# Shaping a minibinder against a DOMON-like domain

Our target is a DOMON-like domain-containing protein from Pseudomonadota: MKSPILVPHPDCPPPDSVEVAVGWTLDVELLTLEVRVSDPFHTILWPAPAVGRADNLWQTSCFEAFIGSDTGSGYAEFNLSPSGAWAAYGFDDYRIGMRDLDLTAPPQIARTASNHWQATLDLTGLADLIGPAPWRLAITAVIEAEDGRKSYWSLAHPPGKPDFHHADCFAARLG

We start from this 64-residue minibinder: MRKTEAELAAMTEAQLKEVYREKKRNGDYNLDYLRAILDALIEKNPKLADSKEDTIAMYRRKAQ

Here is the predicted structure of the unmutated complex.
């Protein structure tokens, strides 16, 4: 499993003590994500447990995965809340054509330790939306701290303000 | 300058957090020193124990 450390966006510095590491594996069309968070000063607010599909999950601490076409402009966004709630959206181009995705199976997000999560995403049918693998992958997080600040974490960031939909964030390859 | 274990044991939680921040600012990825700081923090506040192993693992990754 690849295990990069996410980069906090410089415009929104996190608490000094926080670090976020991620890992992923793809088995045929089943994507497994792991998120591990180091918070030695207990600074992070985690959302309360929830279930099912919900919008606006990024308003609290939230993990996200974006999967985009290697050759075209389409992509999917998966919001994977530490609460267990989730969302899935499709796009035709950068922030264009947003709609809910109907998934073969709902994403599953489980807390595996105090600051560890594992998510499973069944990508069956994704090729009909964005073309065949290989794909580009972005893994991101919004982290809300007890002091009211939010930080924005990604494999990579574009210049300027935080923007997880930007192609520069899709720094890893799936498939 | 790194603190000795005796110096760390004499510090408050707030002082230990500042030692941790200084270590991070200085790019000091020494794992034994990290462990000593975290152990001292946990002695002052046992609720901080949850992140010890994850924090060590993150530093190990950065040291590579």
């Amino acid at each position: 499993m690849k295990s990069p450390i996410l980069v906090p966006h410089p415009d929104c510095p996190p608490p000094d003590s926080v670090e976020v590491a991620v890992g992923w594996t793809l088995d045929v069309e089943l994507l497994t994500l792991e998120v591990r968070v180091s918070d030695p000063f207990h600074t992070i607010l985690w959302p309360a447990p929830a279930v099912g599909r919900a919008d606006n999950l990024w308003q609290t601490s939230c993990f996200e995965a974006f999967i985009g076409s290697d050759t075209g402009s389409g992509y999917a966004e998966f919001n994977l809340s530490p609460s267990g709630a989730w969302a899935a959206y499709g796009f035709d181009d950068y922030r264009i054509g947003m709609r809910d995705l109907d998934l073969t199976a709902p994403p599953q997000i489980a807390r595996t330790a105090s600051n560890h999560w594992q998510a499973t995403l069944d990508l069956t049918g994704l090729a009909d939306l964005i073309g065949p693998a290989p794909w580009r992958l972005a893994i991101t997080a919004v982290i809300e701290a007890e002091d009211g600040r939010k930080s924005y974490w990604s494999l990579a960031h574009p210049p300027g303000k935080p923007d997880f939909h930007h192609a520069d964030c899709f720094a890893a390859r799936l498939g | 300058m790194r603190k000795t274990e005796a110096e760390l044991a004499a510090m408050t939680e707030a002082q230990l957090k500042e030692v941790y921040r200084e270590k991070k600012r200085n790019g000091d990825y020494n794992l034994d020193y990290l462990r000593a700081i975290l152990d001292a923090l946990i002695e002052k506040n046992p609720k901080l124990a949850d992140s010890k192993e994850d924090t060590i693992a993150m530093y190990r990754r950065k040291a590579q």

Let's look at the site. Target loops present Asp16 and a patch made of Pro40, Phe41 and His42, with Ser114 and Asn115 nearby. Alongside runs a strand surface carrying Glu19, Val20, Ala21, Arg36, Val37 and Ser38. The binder meets the loops with its second and third helices and the loop that follows them, and lays its fourth helix against the strands.

Every structure and binding outcome here is computed, and none has been measured. Each round mutates the best binder so far, which we call the working design.

## Round 1: Tyr20Leu/Leu48Tyr

We begin with two binder residues that share target Phe41. Tyr20, in helix 2, also rests against target Ser17 and Pro40, while Leu48, in the loop, touches target His42. As far as predicted binding goes, Tyr20Leu/Leu48Tyr is strongly detrimental, and we drop it. The binder cannot be placed reliably. Reshaping two neighbors of Phe41 may spoil the fit around its ring.

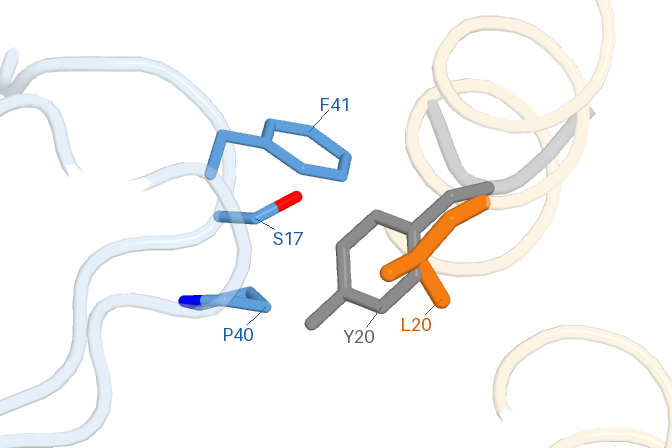
Tyr20Leu is shown with target Ser17, Pro40 and Phe41, the old side chain in gray, the new in orange and target residues in blue. The close-ups each come from a single predicted structure, whose polar contacts are dashed; only those that persist from model to model count as bonds in the text.

## Round 2: Arg21Tyr/Thr55Met

Arg21, in helix 2, forms a salt bridge with target Asp16, and Thr55, in helix 4, hydrogen-bonds to target Ser38. When we examine Arg21Tyr/Thr55Met, the result is a large predicted loss against the working design. No dependable pose emerges. Tyrosine lacks the charge and methionine the hydroxyl, so either could be responsible.

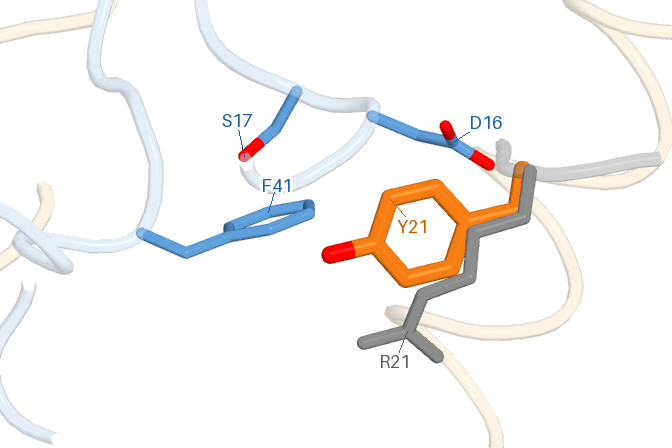
Arg21Tyr is shown with target Asp16, Ser17 and Phe41.

## Round 3: Tyr20Glu/Arg61Leu

We return to Tyr20, against target Pro40 and Phe41, and also change Arg61 in helix 4, which touches target Ile5 near Arg36. Following Tyr20Glu/Arg61Leu, modelled binding is sharply reduced, and the binder's position is uncertain. A carboxylate probably suits the nonpolar rings poorly, though we cannot separate the two mutations.

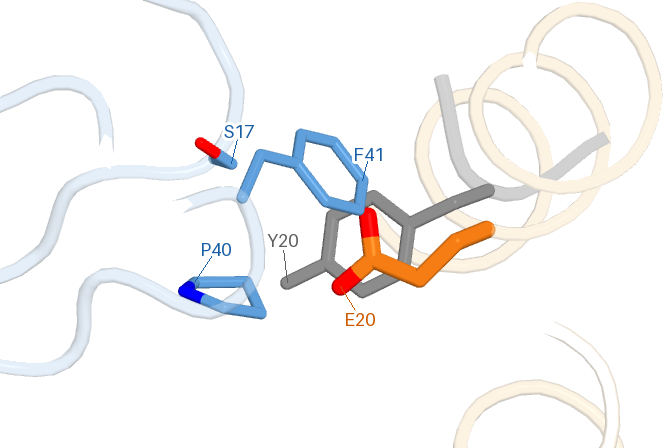
Tyr20Glu is shown with target Ser17, Pro40 and Phe41.

## Round 4: Tyr20Leu/Lys24Glu

One turn beyond Tyr20 and its ring contacts, binder Lys24 hydrogen-bonds to the backbone of target Asp16 and pairs with target Glu19. Predicted binding by Tyr20Leu/Lys24Glu trails that of the working design. The binder adopts a different pose, with Leu20 against target Ile96 and Glu24 grazing target Arg95. Losing a ring and facing Glu19 with another acid may make the original site less attractive.

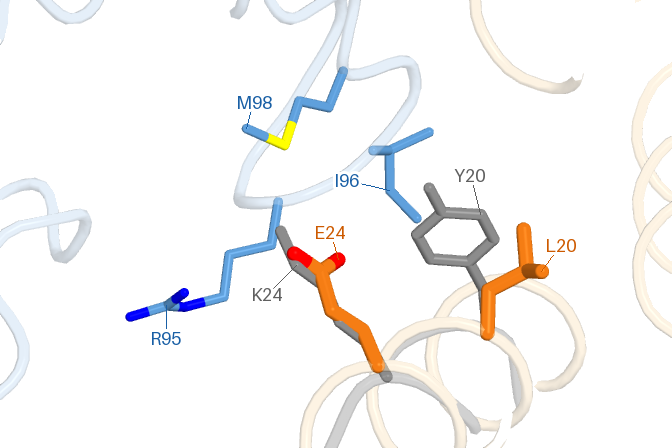
Tyr20Leu/Lys24Glu is shown with target Arg95, Ile96 and Met98, the old binder laid onto the new pose.

## Round 5: Leu41Phe

Binder Leu41, in helix 3, leans on target Phe41, which happens to share its number. For predicted binding, Leu41Phe is severely detrimental, and we stay with the starting sequence. There is no trustworthy pose to inspect, but a larger, rigid ring may crowd the space that the target's ring needs.

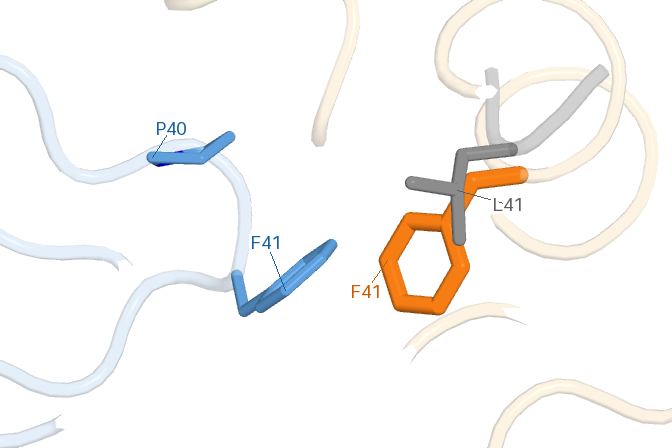
Binder Leu41Phe is shown with target Pro40 and Phe41.

## Round 6: Arg61Ile

Binder Arg61 touches target Ile5 and holds its positive charge close to that of target Arg36. We examine Arg61Ile, and the result is a predicted gain, making this our working design. Ile61 settles against target Ser3. Elsewhere, binder Asp50 and Ser51 gain hydrogen bonds to target His42, while Ser51 loses one to target Asn115. Replacing a repulsive charge with a nonpolar side chain probably helps.

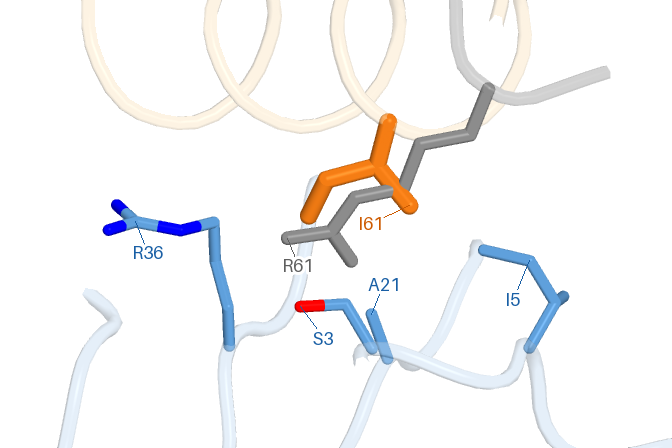
Arg61Ile is shown with target Ser3, Ile5, Ala21 and Arg36.

## Round 7: Glu43Ala/Tyr59Trp

Glu43, in helix 3, has no lasting contact with the target, and Tyr59, in helix 4, only brushes target Glu19. Following Glu43Ala/Tyr59Trp, computed binding is enhanced, and we carry both forward. Ala43 and Trp59 engage the target as little as their predecessors, so the contacts do not explain the gain.

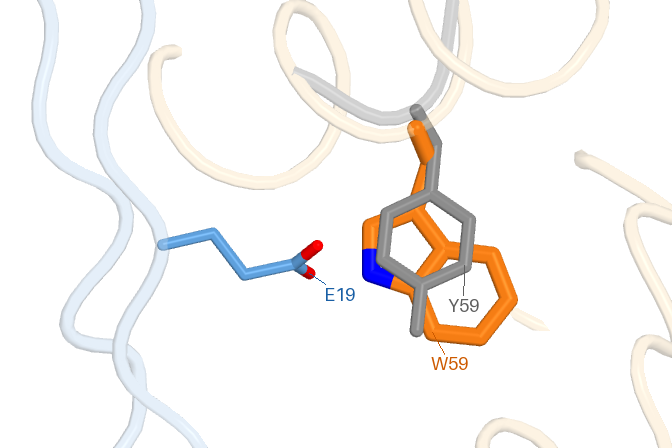
Tyr59Trp is shown with target Glu19.

## Round 8: Asp39Asn/Ser51Gly

Binder Asp39, in helix 3, has no stable target partner, while Ser51, in the loop, hydrogen-bonds to the backbone of the target's own Asp39. Predicted binding by Asp39Asn/Ser51Gly surpasses that of the working design, and we keep both.

Asn39 remains unengaged, and Gly51 only skims target Ser114 and Asn115. Several loop hydrogen bonds disappear, but binder Asp50 gains a backbone hydrogen bond with target His42, and binder Thr55 regains its bond to target Ser38. Glycine may let the loop settle differently, although neither mutation can take sole credit.

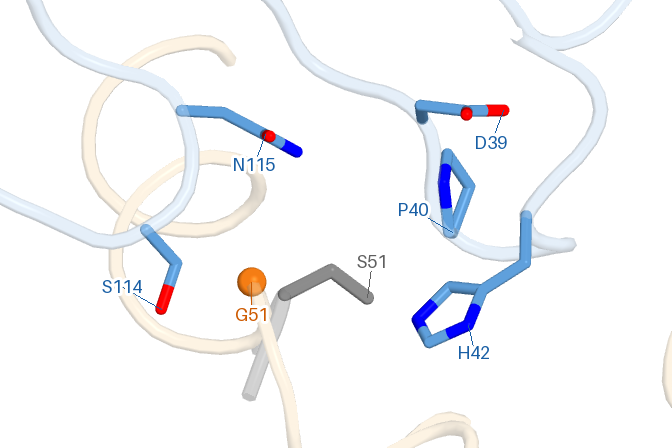
Ser51Gly is shown with target Asp39, Pro40, His42, Ser114 and Asn115.

## Round 9: Ile61Glu

Binder Ile61 now rests on target Ser3. As far as modelled binding goes, Ile61Glu is detrimental, so isoleucine stays. Glu61 makes only glancing contact with the target's first three residues and Arg36. That arginine loses its salt bridge to binder Asp54 and its packing with binder Ala57. An opposite charge does not guarantee an ion pair, and this position seems to prefer isoleucine to either charge.

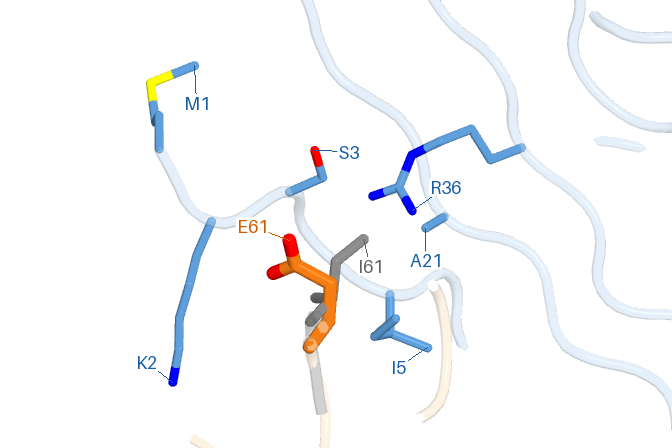
Ile61Glu is shown with target Met1, Lys2, Ser3, Ile5, Ala21 and Arg36.

## Round 10: Lys17Asn/Lys62Glu

Lys17, in helix 2, lies against target Phe41, and Lys62, in helix 4, forms a salt bridge with target Glu19. For Lys17Asn/Lys62Glu, the prediction is a heavy loss relative to the working design, with no reliable placement. Asparagine lacks lysine's long nonpolar stem, and Glu62 could repel Glu19, so both may contribute.

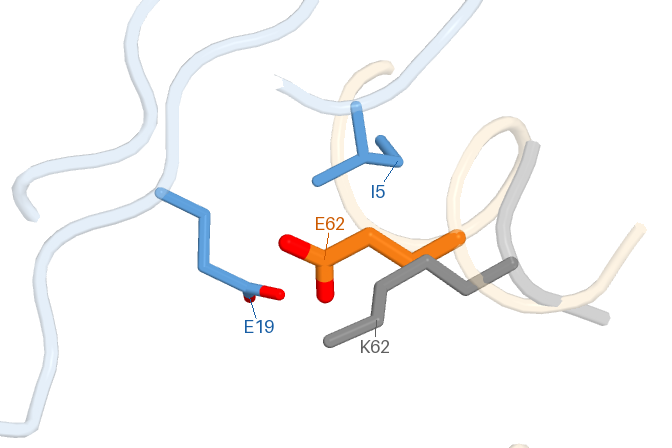
Lys62Glu is shown with target Ile5 and Glu19, the variant laid onto the earlier design's pose.

## Round 11: Leu48Ala

Binder Leu48 nestles against target Phe41 and His42. Following Leu48Ala, predicted binding is greatly reduced. Ala48 scarcely reaches target Pro40 and His42. Binder Lys47 gains a backbone hydrogen bond with His42, but this apparently cannot replace the lost hydrophobic packing.

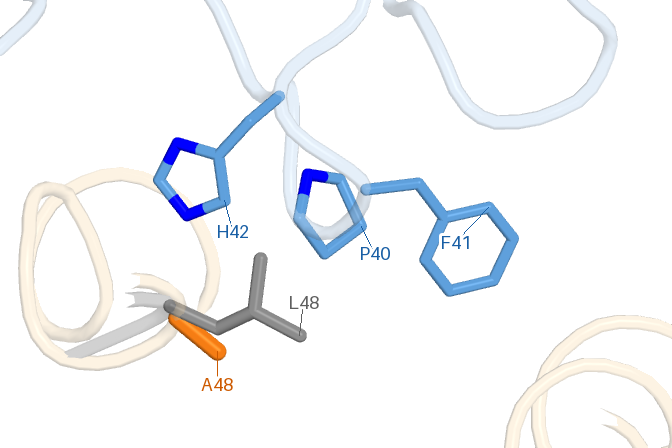
Leu48Ala is shown with target Pro40, Phe41 and His42.

## Round 12: Asp50Tyr/Met58Asn

Binder Asp50 hydrogen-bonds to target His42 and Ser114. Met58, in helix 4, spreads across target Glu19, Val20, Ala21, Val37 and Ser38. Computed binding by Asp50Tyr/Met58Asn falls far behind the working design, and no convincing complex forms. A short amide probably covers the strands poorly, and tyrosine may disturb the loop.

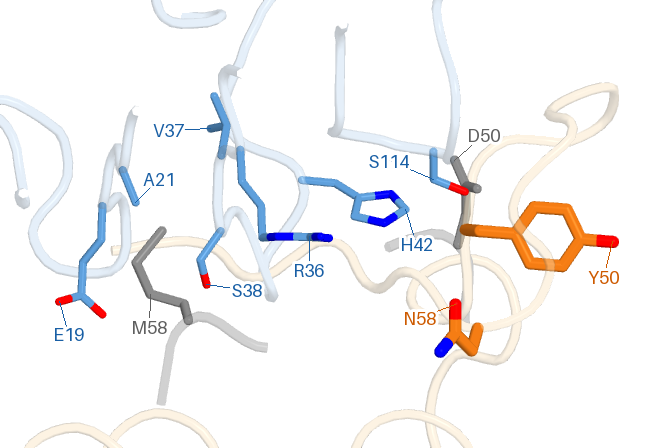
Asp50Tyr/Met58Asn is shown on the earlier design's pose with target Glu19, Ala21, Arg36, Val37, Ser38, His42 and Ser114.

## Round 13: Leu38Tyr/Lys62Thr

Binder Leu38, in helix 3, just reaches target Pro40, while Lys62 pairs with target Glu19. For predicted binding, Leu38Tyr/Lys62Thr is strongly detrimental. Tyr38 presses against Pro40, but binder Leu41 loses target Phe41. Thr62 only brushes target Ile5 and Glu19, and binder Lys24 takes up the salt bridge to Glu19 while losing its hydrogen bond to target Asp16. The new contacts seem to cost more valuable ones.

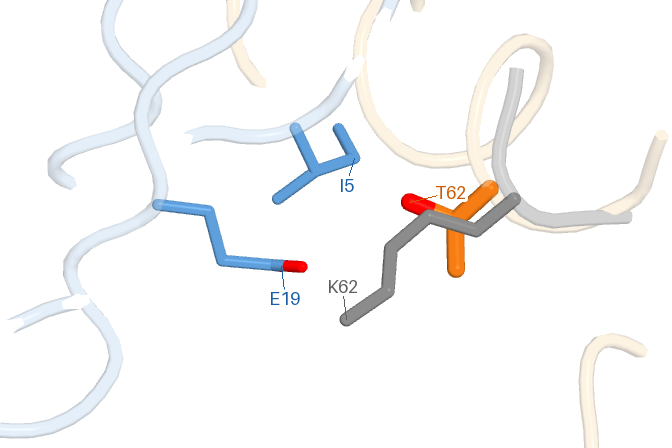
Lys62Thr is shown with target Ile5 and Glu19.

## Round 14: Leu48Ile

Now we swap binder Leu48, against target Phe41 and His42, for its isomer. Examining Leu48Ile, we find a predicted loss relative to the working design. Ile48 only grazes target Pro40 and His42, although other binder residues gain contacts. Branching nearer the backbone probably keeps it from Phe41, suggesting that shape matters as well as hydrophobicity.

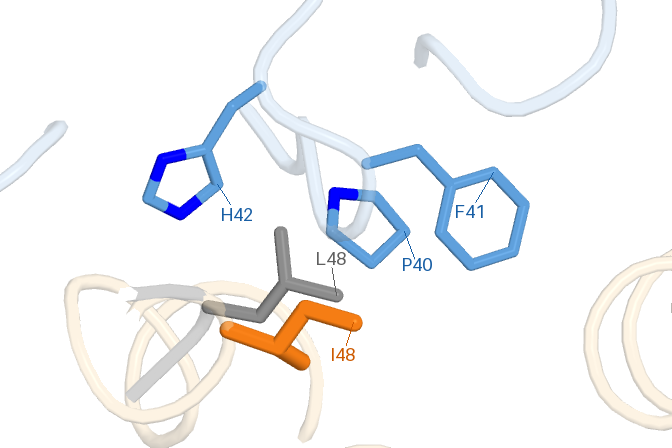
Leu48Ile is shown with target Pro40, Phe41 and His42.

## Round 15: Gly51Lys

Binder Gly51 sits lightly beside target Ser114 and Asn115. Following Gly51Lys, modelled binding drops steeply. Lys51 lies against target Asp39 and His42, but binder Asp54 loses its salt bridge to target Arg36, and binder Thr55 its hydrogen bond to target Ser38. A long side chain here may push the start of helix 4 out of position.

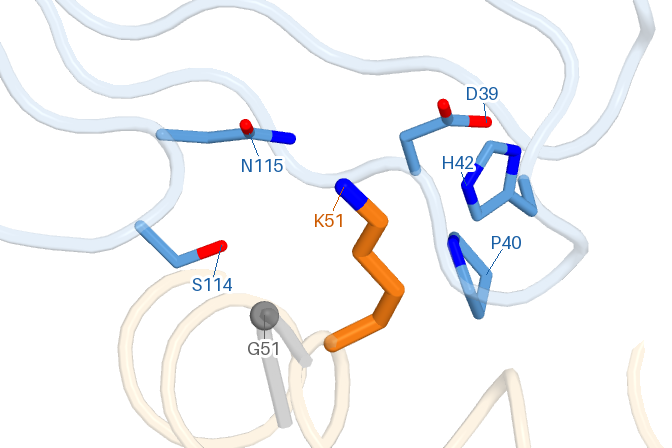
Gly51Lys is shown with target Asp39, Pro40, His42, Ser114 and Asn115.

## Round 16: Leu48Phe/Asp50Glu

In the binder's loop, Leu48 touches target Phe41 and His42, and Asp50 bonds to target His42 and Ser114. Predicted binding by Leu48Phe/Asp50Glu trails that of the working design. Phe48 retains only Phe41, while Glu50 touches and hydrogen-bonds to His42 but lacks the Ser114 bond. The larger pair probably fits less well despite its similar chemistry.

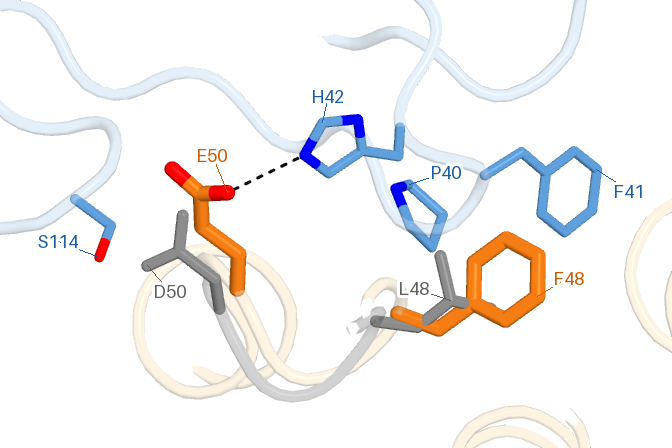
Leu48Phe/Asp50Glu is shown with target Pro40, Phe41, His42 and Ser114.

## Round 17: Lys17Met/Thr55His

Binder Lys17 flanks target Phe41, and binder Thr55 hydrogen-bonds to target Ser38. As far as computed binding goes, Lys17Met/Thr55His is highly detrimental, leaving no dependable pose. Histidine, like methionine earlier, may be too large for position 55, but neither is tested alone.

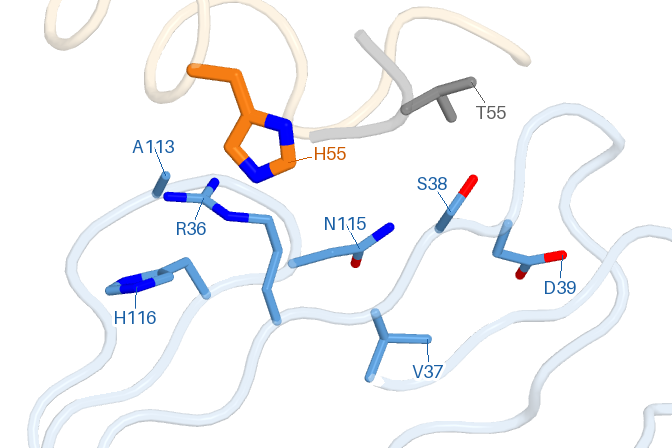
Thr55His is shown on the earlier design's pose with target Arg36, Val37, Ser38, Asp39, Ala113, Asn115 and His116.

## The final design and what this target wants

Our best design comes from round 8 and carries Asp39Asn/Glu43Ala/Ser51Gly/Tyr59Trp/Arg61Ile: MRKTEAELAAMTEAQLKEVYREKKRNGDYNLDYLRAILNALIAKNPKLADGKEDTIAMWRIKAQ

Its predicted binding is far better than the starting design's, and its interface is modelled with confidence.

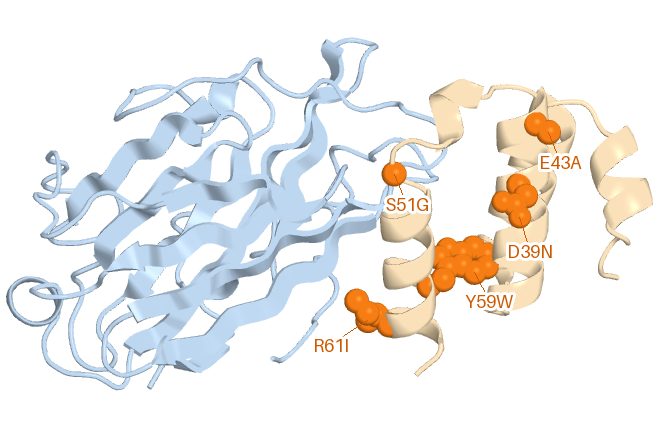
The final complex is shown with the target in pale blue, the binder in pale orange and side chains that differ from the start as orange spheres.

So what do the predictions favor? First, they favor a close fit around target Phe41, supplied by binder Lys17, Tyr20, Arg21, Leu41 and Leu48. The evidence is clearest for the two leucines, where single mutations weaken predicted binding. On the strands, the favored design keeps the long, nonpolar Met58, though its role is never isolated.

Second, they favor keeping the polar partners: binder Arg21 and Lys24 with target Asp16, Lys62 with target Glu19, Asp54 with target Arg36, Thr55 with target Ser38, and Asp50 with target His42 and Ser114. Binder position 61 does best with nonpolar isoleucine, and position 51 appears to need a very small residue.

Finally, the predictions argue against a charge at binder position 61, extra bulk at 41 or 51, and a smaller or differently branched residue at 48. More tentatively, since the evidence comes from paired mutations, they argue against giving up the ring at 20, the small hydroxyl side chain at 55 or the positive charges facing the target's acids.